The target is the large ribosomal subunit protein bL12 C-terminal domain-containing protein from Streptomycetaceae: MPEQFLLICDEIPQDIVLLDVGPRPLEVAKALRALVGVGLWRAKQIVTQMPPVRLAEGVGDDVTATWVGPLCDAGAVIELRTRWRYRPGQGPLPVG
The starting binder is a nanobody, numbered sequentially along its chain: QVQLVQSGGGLVQAGGSLRLSCAASVRISSLGNMGWYRQAPGKQRELVADIGLSGYTAYADSGKGRFTISRDNAKNTVYLQMNRLKPEDTAVYYCHAYAYSRRFRRAWGQGTQVTVSS

Folding the sequences together gives this model.
């Protein structure tokens, strides 16, 4: 039996946060263009911003699994931040 | 393959404390977020606490103020300190981690029972 246990899926949304671009900002920008589909100018803006930079907001494991590997391979330091405030059947919590 | 080995559960009276430990088979600096989920009989599994590489933490409301998550990179271990335990904290607690190495994947510990008697 696998050491995993069971479970029903209950995906907790995560923000993907860039903590540090690392030593190869052009490689990070290339990865952002490939993953997010942004143009070169926006990719350059992202990699020149002062960290932390939120790259994605409230995403599931599919997006996280697709993005984190290539960004880390390019030299970026990535942190996932759990978003806890969703309720079933509701969108994001209202801001006013 | 990342393995997470848990320890520290058990039976405790209400008001008591327990510390859960979760040791990883690889350097936790090569993992992403680590943390704890729990599942009580008949309920959905819920996140209890999460900690990132930067030290950013998040807690479910049910344990906020009573539970503290910490991470010791030198020992490859994450801890959950649970104080002022209540019978409603009774559940199987699972350690989890994201592995960033070649592929992003989740890893889960084997589970440990925490039982809080009145």
């Amino acid at each position: 039996m696998p050491e995993q246990f069971l479970l029903i899926c209950d995906e907790i949304p995560q923000d993907i946060v860039l903590l540090d671009v690392g030593p190869r900002p052009l490689e990070v920008a290339k990865a952002l263009r490939a993953l997010v589909g942004v143009g070169l100018w926006r990719a350059k803006q992202i990699v020149t911003q002062m960290p932390p930079v939120r790259l994605a907001e409230g995403v599931g494991d599919d997006v996280t699994a697709t993005w984190v590997g290539p960004l880390c391979d390019a030299g970026a330091v990535i942190e996932l931040r759990t978003r806890w405030r969703y309720r079933p059947g509701q969108g994001p919590l209202p801001v006013g | 393959q990342v393995q997470l080995v848990q320890s520290g559960g058990g039976l405790v009276q209400a008001g008591g404390s327990l510390r859960l430990s979760c040791a990883a088979s690889v350097r936790i600096s090569s993992l992403g977020n680590m943390g704890w989920y729990r599942q009580a009989p008949g309920k959905q599994r819920e996140l209890v606490a999460d900690i990132g590489l930067s030290g950013y933490t998040a807690y479910a409301d049910s344990g906020k103020g009573r539970f503290t998550i910490s991470r010791d990179n030198a020992k490859n271990t994450v801890y959950l300190q649970m104080n002022r335990l209540k019978p409603e904290d009774t559940a199987v607690y699972y350690c989890h981690a994201y592995a960033y190495s070649r592929r992003f994947r989740r890893a889960w510990g084997q589970g440990t029972q925490v039982t809080v008697s009145s």
Every structure and every effect on binding described here is computed by a structure prediction model; none was measured in a laboratory.

## Variant 1: G52R with R106S

The binder's G52, in CDR2, lies near the target's E79 with only slight contact. Its R106, in CDR3, forms a salt bridge with the target's D61. Put arginine at 52 and serine at 106: is the pair harmful or helpful?

Result: Harmful, apparently; predicted binding is worse, and the working design stays as it was. The model finds no placement it trusts for either new side chain. Serine carries no charge, so it cannot replace the salt bridge to D61, which may be part of the trouble. But two mutations arrived together, and G52R could be to blame as well.

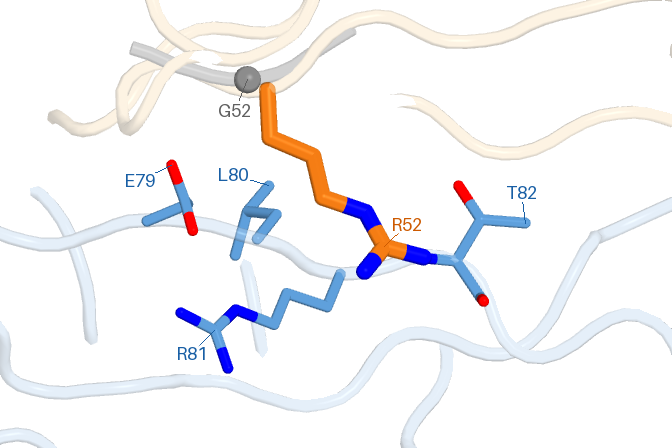
G52R, with the old side chain in gray, the new one in orange and the target's E79, L80, R81 and T82 in blue. Dashes in these pictures mark polar contacts in a single prediction; the text follows the consensus of the predictions, so the two can differ.

## Variant 2: G52R with R106K

Now keep the positive charge at 106 by using lysine, again alongside G52R. Would this variant be preferred over the working design for engaging the target?

Result: No, the working design is predicted to bind better. Again neither new side chain is placed with confidence. Lysine can in principle pair with D61, so loss of charge cannot be the whole story of these two variants. G52R is common to both and becomes a natural suspect, though neither variant tests it alone.

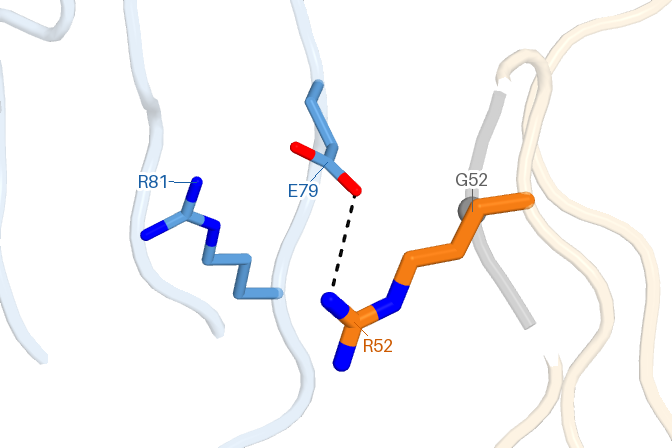
G52R in the second pairing, with the target's E79 and R81.

## Variant 3: Y59S

Y59 sits at the end of CDR2, where its large aromatic ring only grazes the target's W84. Serine removes that ring. Give a verdict: tighter, looser, or same binding?

Result: Same, by prediction, so the working design is unchanged. The serine has no reliably modelled position, but the original tyrosine was making little contact to begin with. A big side chain near an interface is not necessarily doing much there.

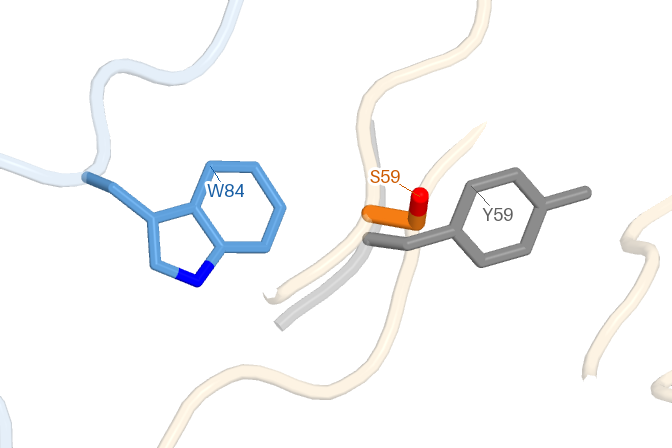
Y59S beside the target's W84.

## Variant 4: N33A with Y98K

N33, in CDR1, uses its side chain to hydrogen-bond to the backbone of the target's L80. Y98, in CDR3, hydrogen-bonds to the target's Q14 and rests against L80. Change them to alanine and lysine. Gain, loss, or neutral?

Result: Neutral, as predicted; the working design stays. Alanine cannot make the side-chain hydrogen bond that N33 made, yet the ranking hardly moves. Is N33 dispensable, or does lysine at 98 make up for it? The new contacts are not confidently modelled, so the question stays open.

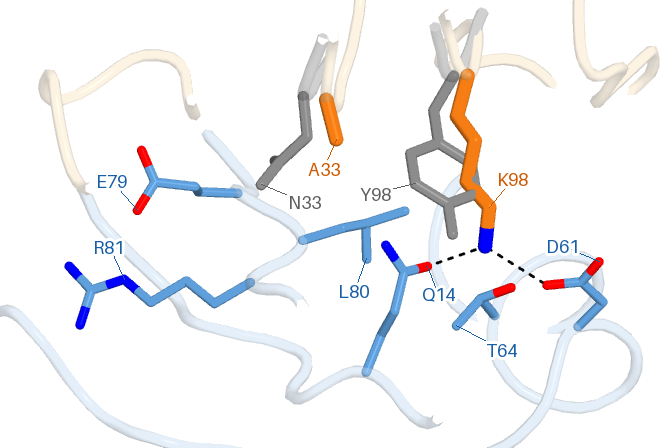
Y98K and N33A, with the target's Q14, D61, T64, E79, L80 and R81.

## Variant 5: G32L with Y100L

G32, in CDR1, has no steady contact with the target. Y100, in CDR3, packs against the target's V68, I78 and L80. Make both leucine. Is this variant likely to gain or lose affinity?

Result: Likely to gain affinity, and by a large predicted margin; it becomes the working design. L32 now packs on V68 and L80, and its backbone pairs with that of L80. L100, meanwhile, keeps only a slight contact with C72. The likeliest reading is that a greasy side chain at 32 suits this greasy patch. The binder also shifts in its modelled pose, bringing R106 against the target's I12, so the gain cannot be pinned on one mutation.

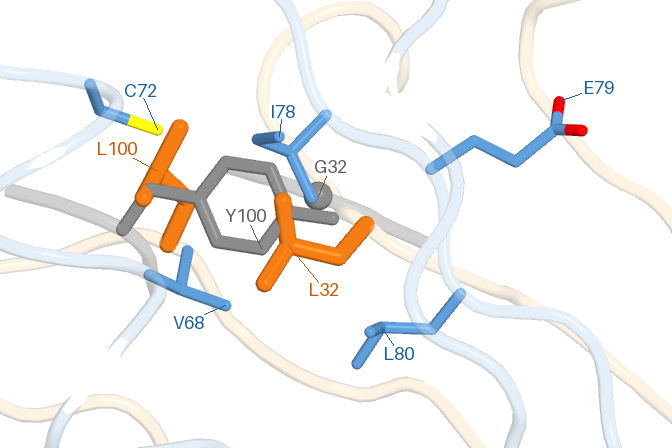
Y100L and G32L, with the target's V68, C72, I78, E79 and L80.

## Variant 6: A58S with Y98K

In the new pose, A58 of CDR2 packs on the target's W84, and Y98 packs on D61, T64 and L80. Suppose there is budget only for variants that improve binding. Does serine at 58 with lysine at 98 qualify?

Result: It qualifies; predicted binding goes up, and both mutations are carried forward. S58 keeps its packing on W84 and adds a hydrogen bond to it. K98 forms a salt bridge with the target's D61, hydrogen-bonds to Q14 and still packs on L80. Opposite charges meeting at D61 offer a plausible reason, but the pose shifts again and the two mutations are not separated. Lysine at 98 brought no gain in its earlier pairing with N33A, so its value may depend on its surroundings.

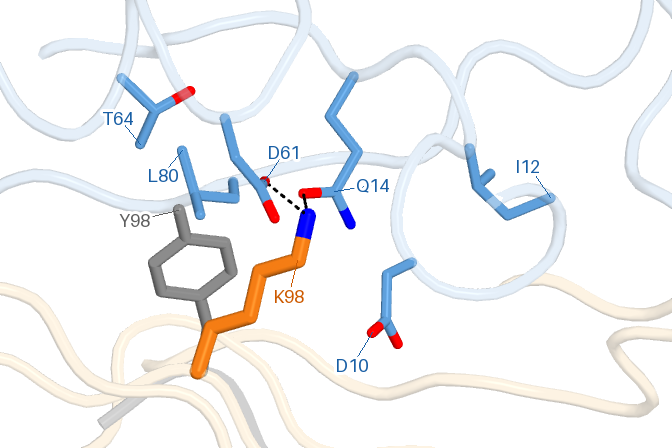
Y98K, with the target's D10, I12, Q14, D61, T64 and L80.

## Variant 7: Y56N with S58E

Y56, in CDR2, lays its ring against the target's R81. Its near neighbour S58 holds W84. Replace them with asparagine and glutamate. Harmful or helpful?

Result: Harmful, apparently, with a large predicted drop; the working design stands. Neither replacement has a trustworthy position. Asparagine lacks the aromatic surface that Y56 offers R81, which may contribute, but glutamate at 58 is an equally open suspect.

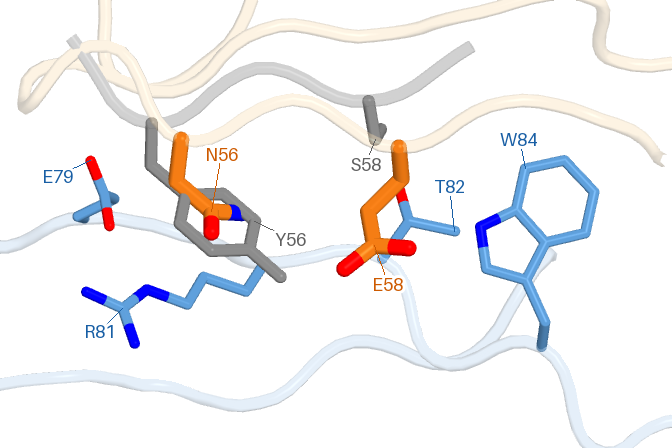
S58E and Y56N, with the target's E79, R81, T82 and W84.

## Variant 8: L32A

Here is a cleaner test. L32 packs on the target's V68, I78 and L80. Trim it to alanine and change nothing else. Would the variant be preferred over the working design?

Result: No, the working design is predicted to bind better. A32 keeps the backbone pairing with L80 and some packing there, but loses V68 and I78. The smaller side chain probably fills the patch less well. The binder's R102 gains a salt bridge with the target's D73 in a shifted pose, and even that does not rescue the ranking.

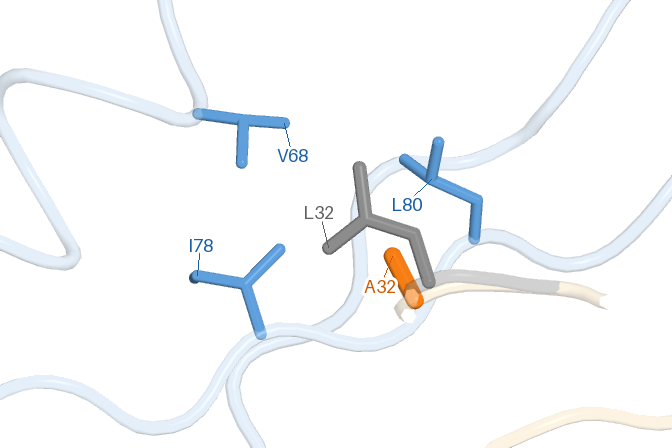
L32A, with the target's V68, I78 and L80.

## Variant 9: L32Y with Y56D

What if position 32 becomes larger, not smaller? Tyrosine goes in there, while Y56, on the target's R81, becomes aspartate. Tighter, looser, or same?

Result: Looser, and by a large predicted margin, so the working design is kept. Y32 retains every contact of L32 and adds C72, so lost contact at 32 does not explain the fall. D56 does gain a salt bridge with R81, but it also sits close to the target's E79, and two negative charges repel. That makes Y56D the likelier culprit, though the pair was never split.

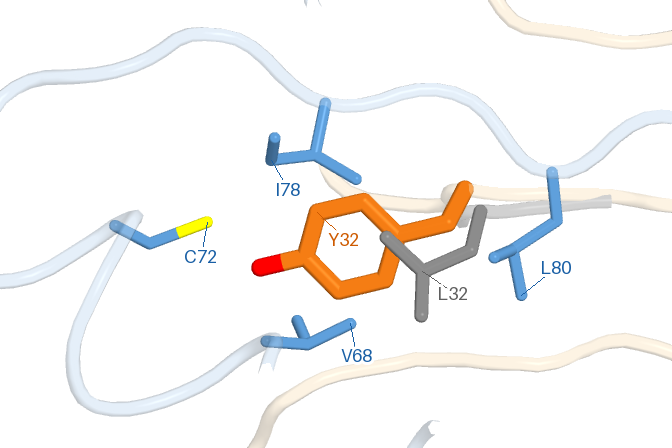
L32Y, with the target's V68, C72, I78 and L80.

## Variant 10: L53N with S58Y

L53, in CDR2, hydrogen-bonds to the target's E79 through its own backbone. S58 touches W84. Change them to asparagine and tyrosine. Gain, loss, or neutral?

Result: Neutral, by prediction; the working design remains. N53 keeps the backbone hydrogen bond, as one might expect when the side chain isn't the part making it. Y58 leaves W84 for T82, and the binder's L47 and A60 lose W84 too. Yet F104 gains V68, and the overall ranking holds.

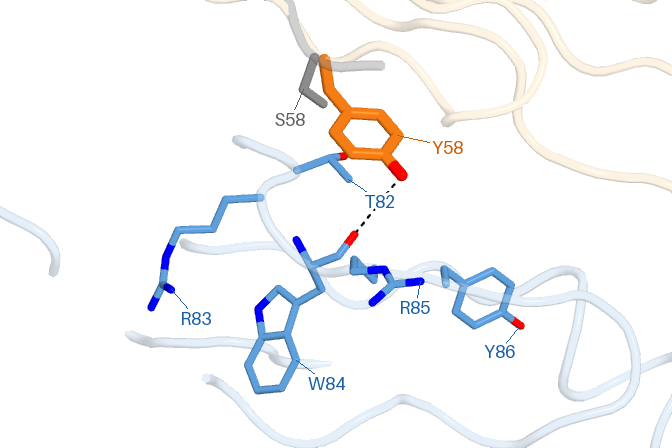
S58Y, with the target's T82, R83, W84, R85 and Y86.

## Variant 11: L32K

Return to position 32, alone once more, and put a charged lysine among the target's V68, I78 and L80. Is affinity likely to be gained or lost?

Result: Likely to lose affinity, with a large predicted drop; the working design stays. K32 has only faint contact with C72 and I78, and the backbone pairing with L80 disappears. A positive charge is probably a poor match for a greasy patch. Compare alanine here: too small was a plain loss, charged is a large one.

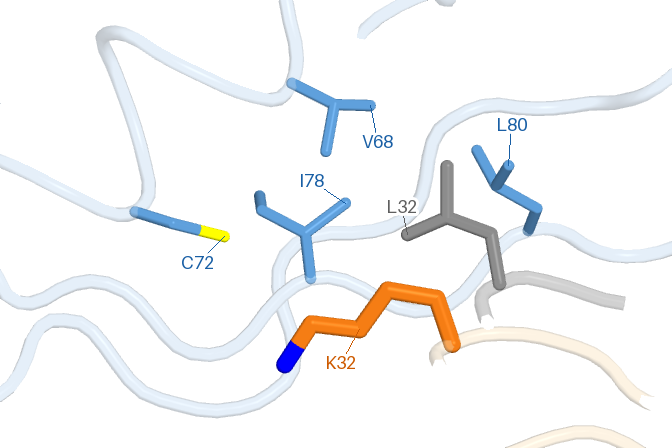
L32K, with the target's V68, C72, I78 and L80.

## Variant 12: S101T

S101, in CDR3, has no steady contact with the target. Threonine adds just one methyl group. With budget only for improvements, does it qualify?

Result: It qualifies; predicted binding goes up, and T101 is carried forward. But why? T101 touches nothing on the target either. The one change recorded at the interface is that F104, in the same loop, now also packs on V68. An indirect effect through the loop is possible, but the contacts do not establish it.

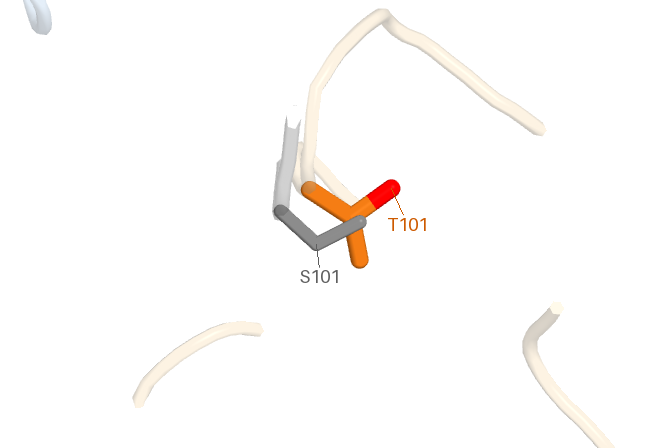
S101T, with no target residue close enough to be drawn.

## Variant 13: G55S with L100Y

G55, in CDR2, just grazes the target's E79. L100, in CDR3, now packs on V68, G69 and C72. Make 55 serine and return 100 to tyrosine, its original residue. Harmful or helpful?

Result: Helpful, apparently; binding is predicted to be better, and both mutations are kept. Y100 holds all of L100's contacts and adds packing and a hydrogen bond to the target's D73. Tyrosine's polar hydroxyl, absent from leucine, plausibly matters here. S55 still makes only slight contact with E79, but its share of the gain is untested.

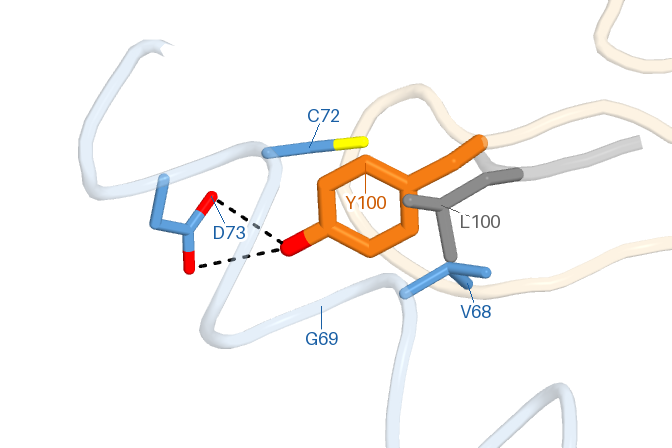
L100Y, with the target's V68, G69, C72 and D73.

## Variant 14: D50Y with Y59I

D50, in CDR2, hydrogen-bonds to the target's T82. Y59 still grazes W84. Try tyrosine at 50 and isoleucine at 59. Would this be preferred over the working design?

Result: No, the working design is predicted to bind better, and by a wide margin. Y50 actually packs on R81 and T82 and hydrogen-bonds to the backbone of T82, while I59 touches W84 as lightly as before. K98 loses its packing on Q14, but the contacts do not account for so large a drop. More contact, evidently, need not mean a better prediction.

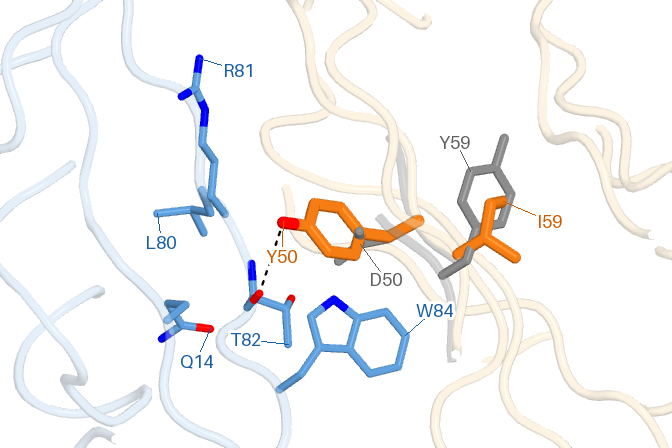
D50Y and Y59I, with the target's Q14, L80, R81, T82 and W84.

## Variant 15: F104G

F104, in CDR3, packs on the target's D61, T64, A65 and V68. Glycine removes the whole side chain. Tighter, looser, or same?

Result: Looser, by a large predicted margin; the working design stands. G104 has no steady contact with the target, and L32's backbone pairing with L80 goes too. Losing the broad aromatic surface is the likely reason, and with a single mutation the effect belongs to F104 alone.

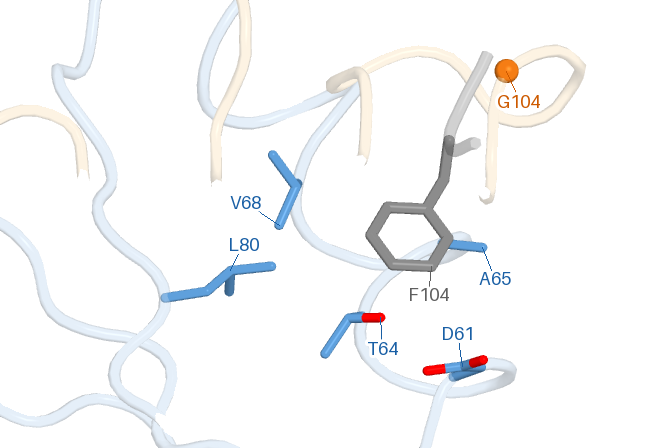
F104G, with the target's D61, T64, A65, V68 and L80.

## Variant 16: L53I with Y59V

L53 packs on the target's L19 and keeps its backbone hydrogen bond to E79. Swap it for isoleucine, with valine at 59. Gain, loss, or neutral?

Result: Neutral, as predicted, so nothing is carried forward. I53 keeps both interactions and adds packing on V77 and E79, while V59 only grazes W84, as tyrosine did. Exchanging one greasy side chain for another of similar size probably changes little here.

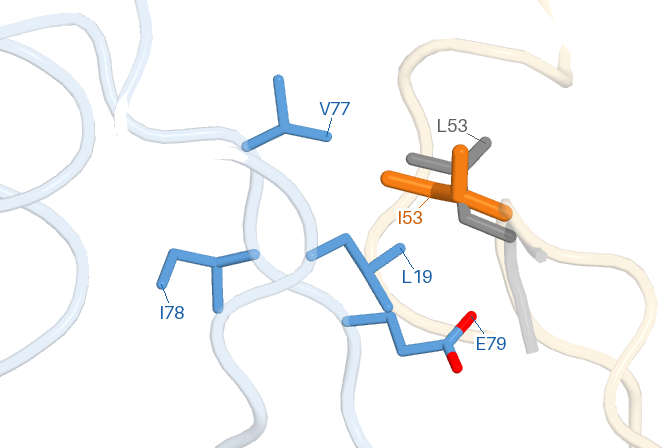
L53I, with the target's L19, V77, I78 and E79.

## Variant 17: D50T with Y59G

Position 50 once more, this time with a smaller residue: threonine, alongside glycine at 59. Is affinity likely to be gained or lost?

Result: Likely to lose affinity; the predicted drop is plain, and the working design is unchanged. T50 has only slight contact with T82, and D50's hydrogen bond is gone, which may explain the loss. Glycine at 59 is a less obvious cause, since that position tolerated serine on its own.

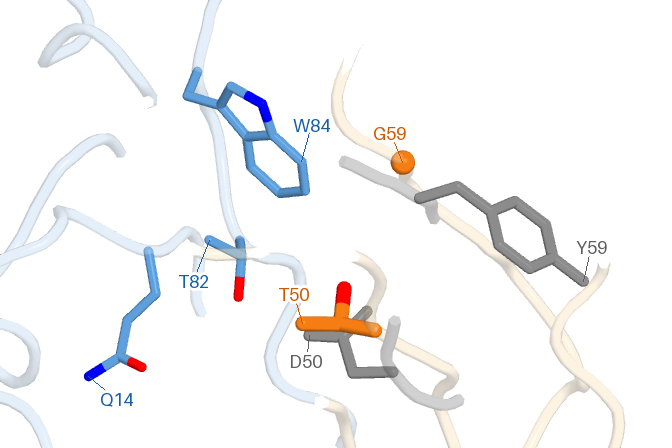
D50T and Y59G, with the target's Q14, T82 and W84.

## The best design, and what this target wants

The best design is the one reached with G55S and L100Y, and it is predicted to bind far better than the start: QVQLVQSGGGLVQAGGSLRLSCAASVRISSLLNMGWYRQAPGKQRELVADIGLSSYTSYADSGKGRFTISRDNAKNTVYLQMNRLKPEDTAVYYCHAKAYTRRFRRAWGQGTQVTVSS

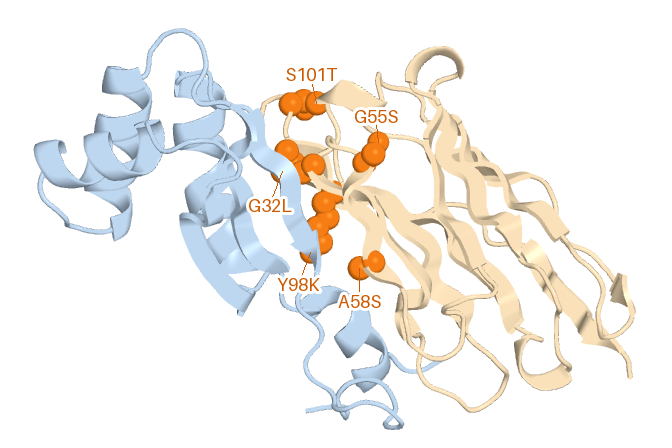
The whole final complex, with the target in pale blue, the binder in pale orange and the side chains that differ from the start as orange spheres.

What do the predictions favor? First, a greasy side chain at binder position 32, set against the target's V68, I78 and L80. Leucine is the best supported: alanine and lysine both lose when tested alone, while tyrosine was tried only beside a suspect partner.

Second, an aromatic at 104, where F104 covers D61, T64, A65 and V68. Tyrosine at 100 joins it, reaching D73 as well, though its advantage over leucine was seen only together with G55S.

Third, positive charge facing the target's acidic D10 and D61. K98 and R106 supply it in the best design. Lysine at 98 appeared in both a neutral pair and a winning one, so its benefit is likely but not isolated.

Fourth, along the target's strand, aspartate at 50 for T82 and tyrosine at 56 for R81. Every replacement tried at either position lost, though always with a partner mutation. At 58, serine suits W84, and tyrosine was tolerated.

Where is there freedom? Position 59 accepts serine alone, and 53 accepts asparagine or isoleucine in neutral pairs, consistent with its backbone making the hydrogen bond to E79.

What should be avoided? A charge at 32, loss of the ring at 104, and, more tentatively, arginine at 52 or a negative charge at 56 or 58, near the target's E79 and W84.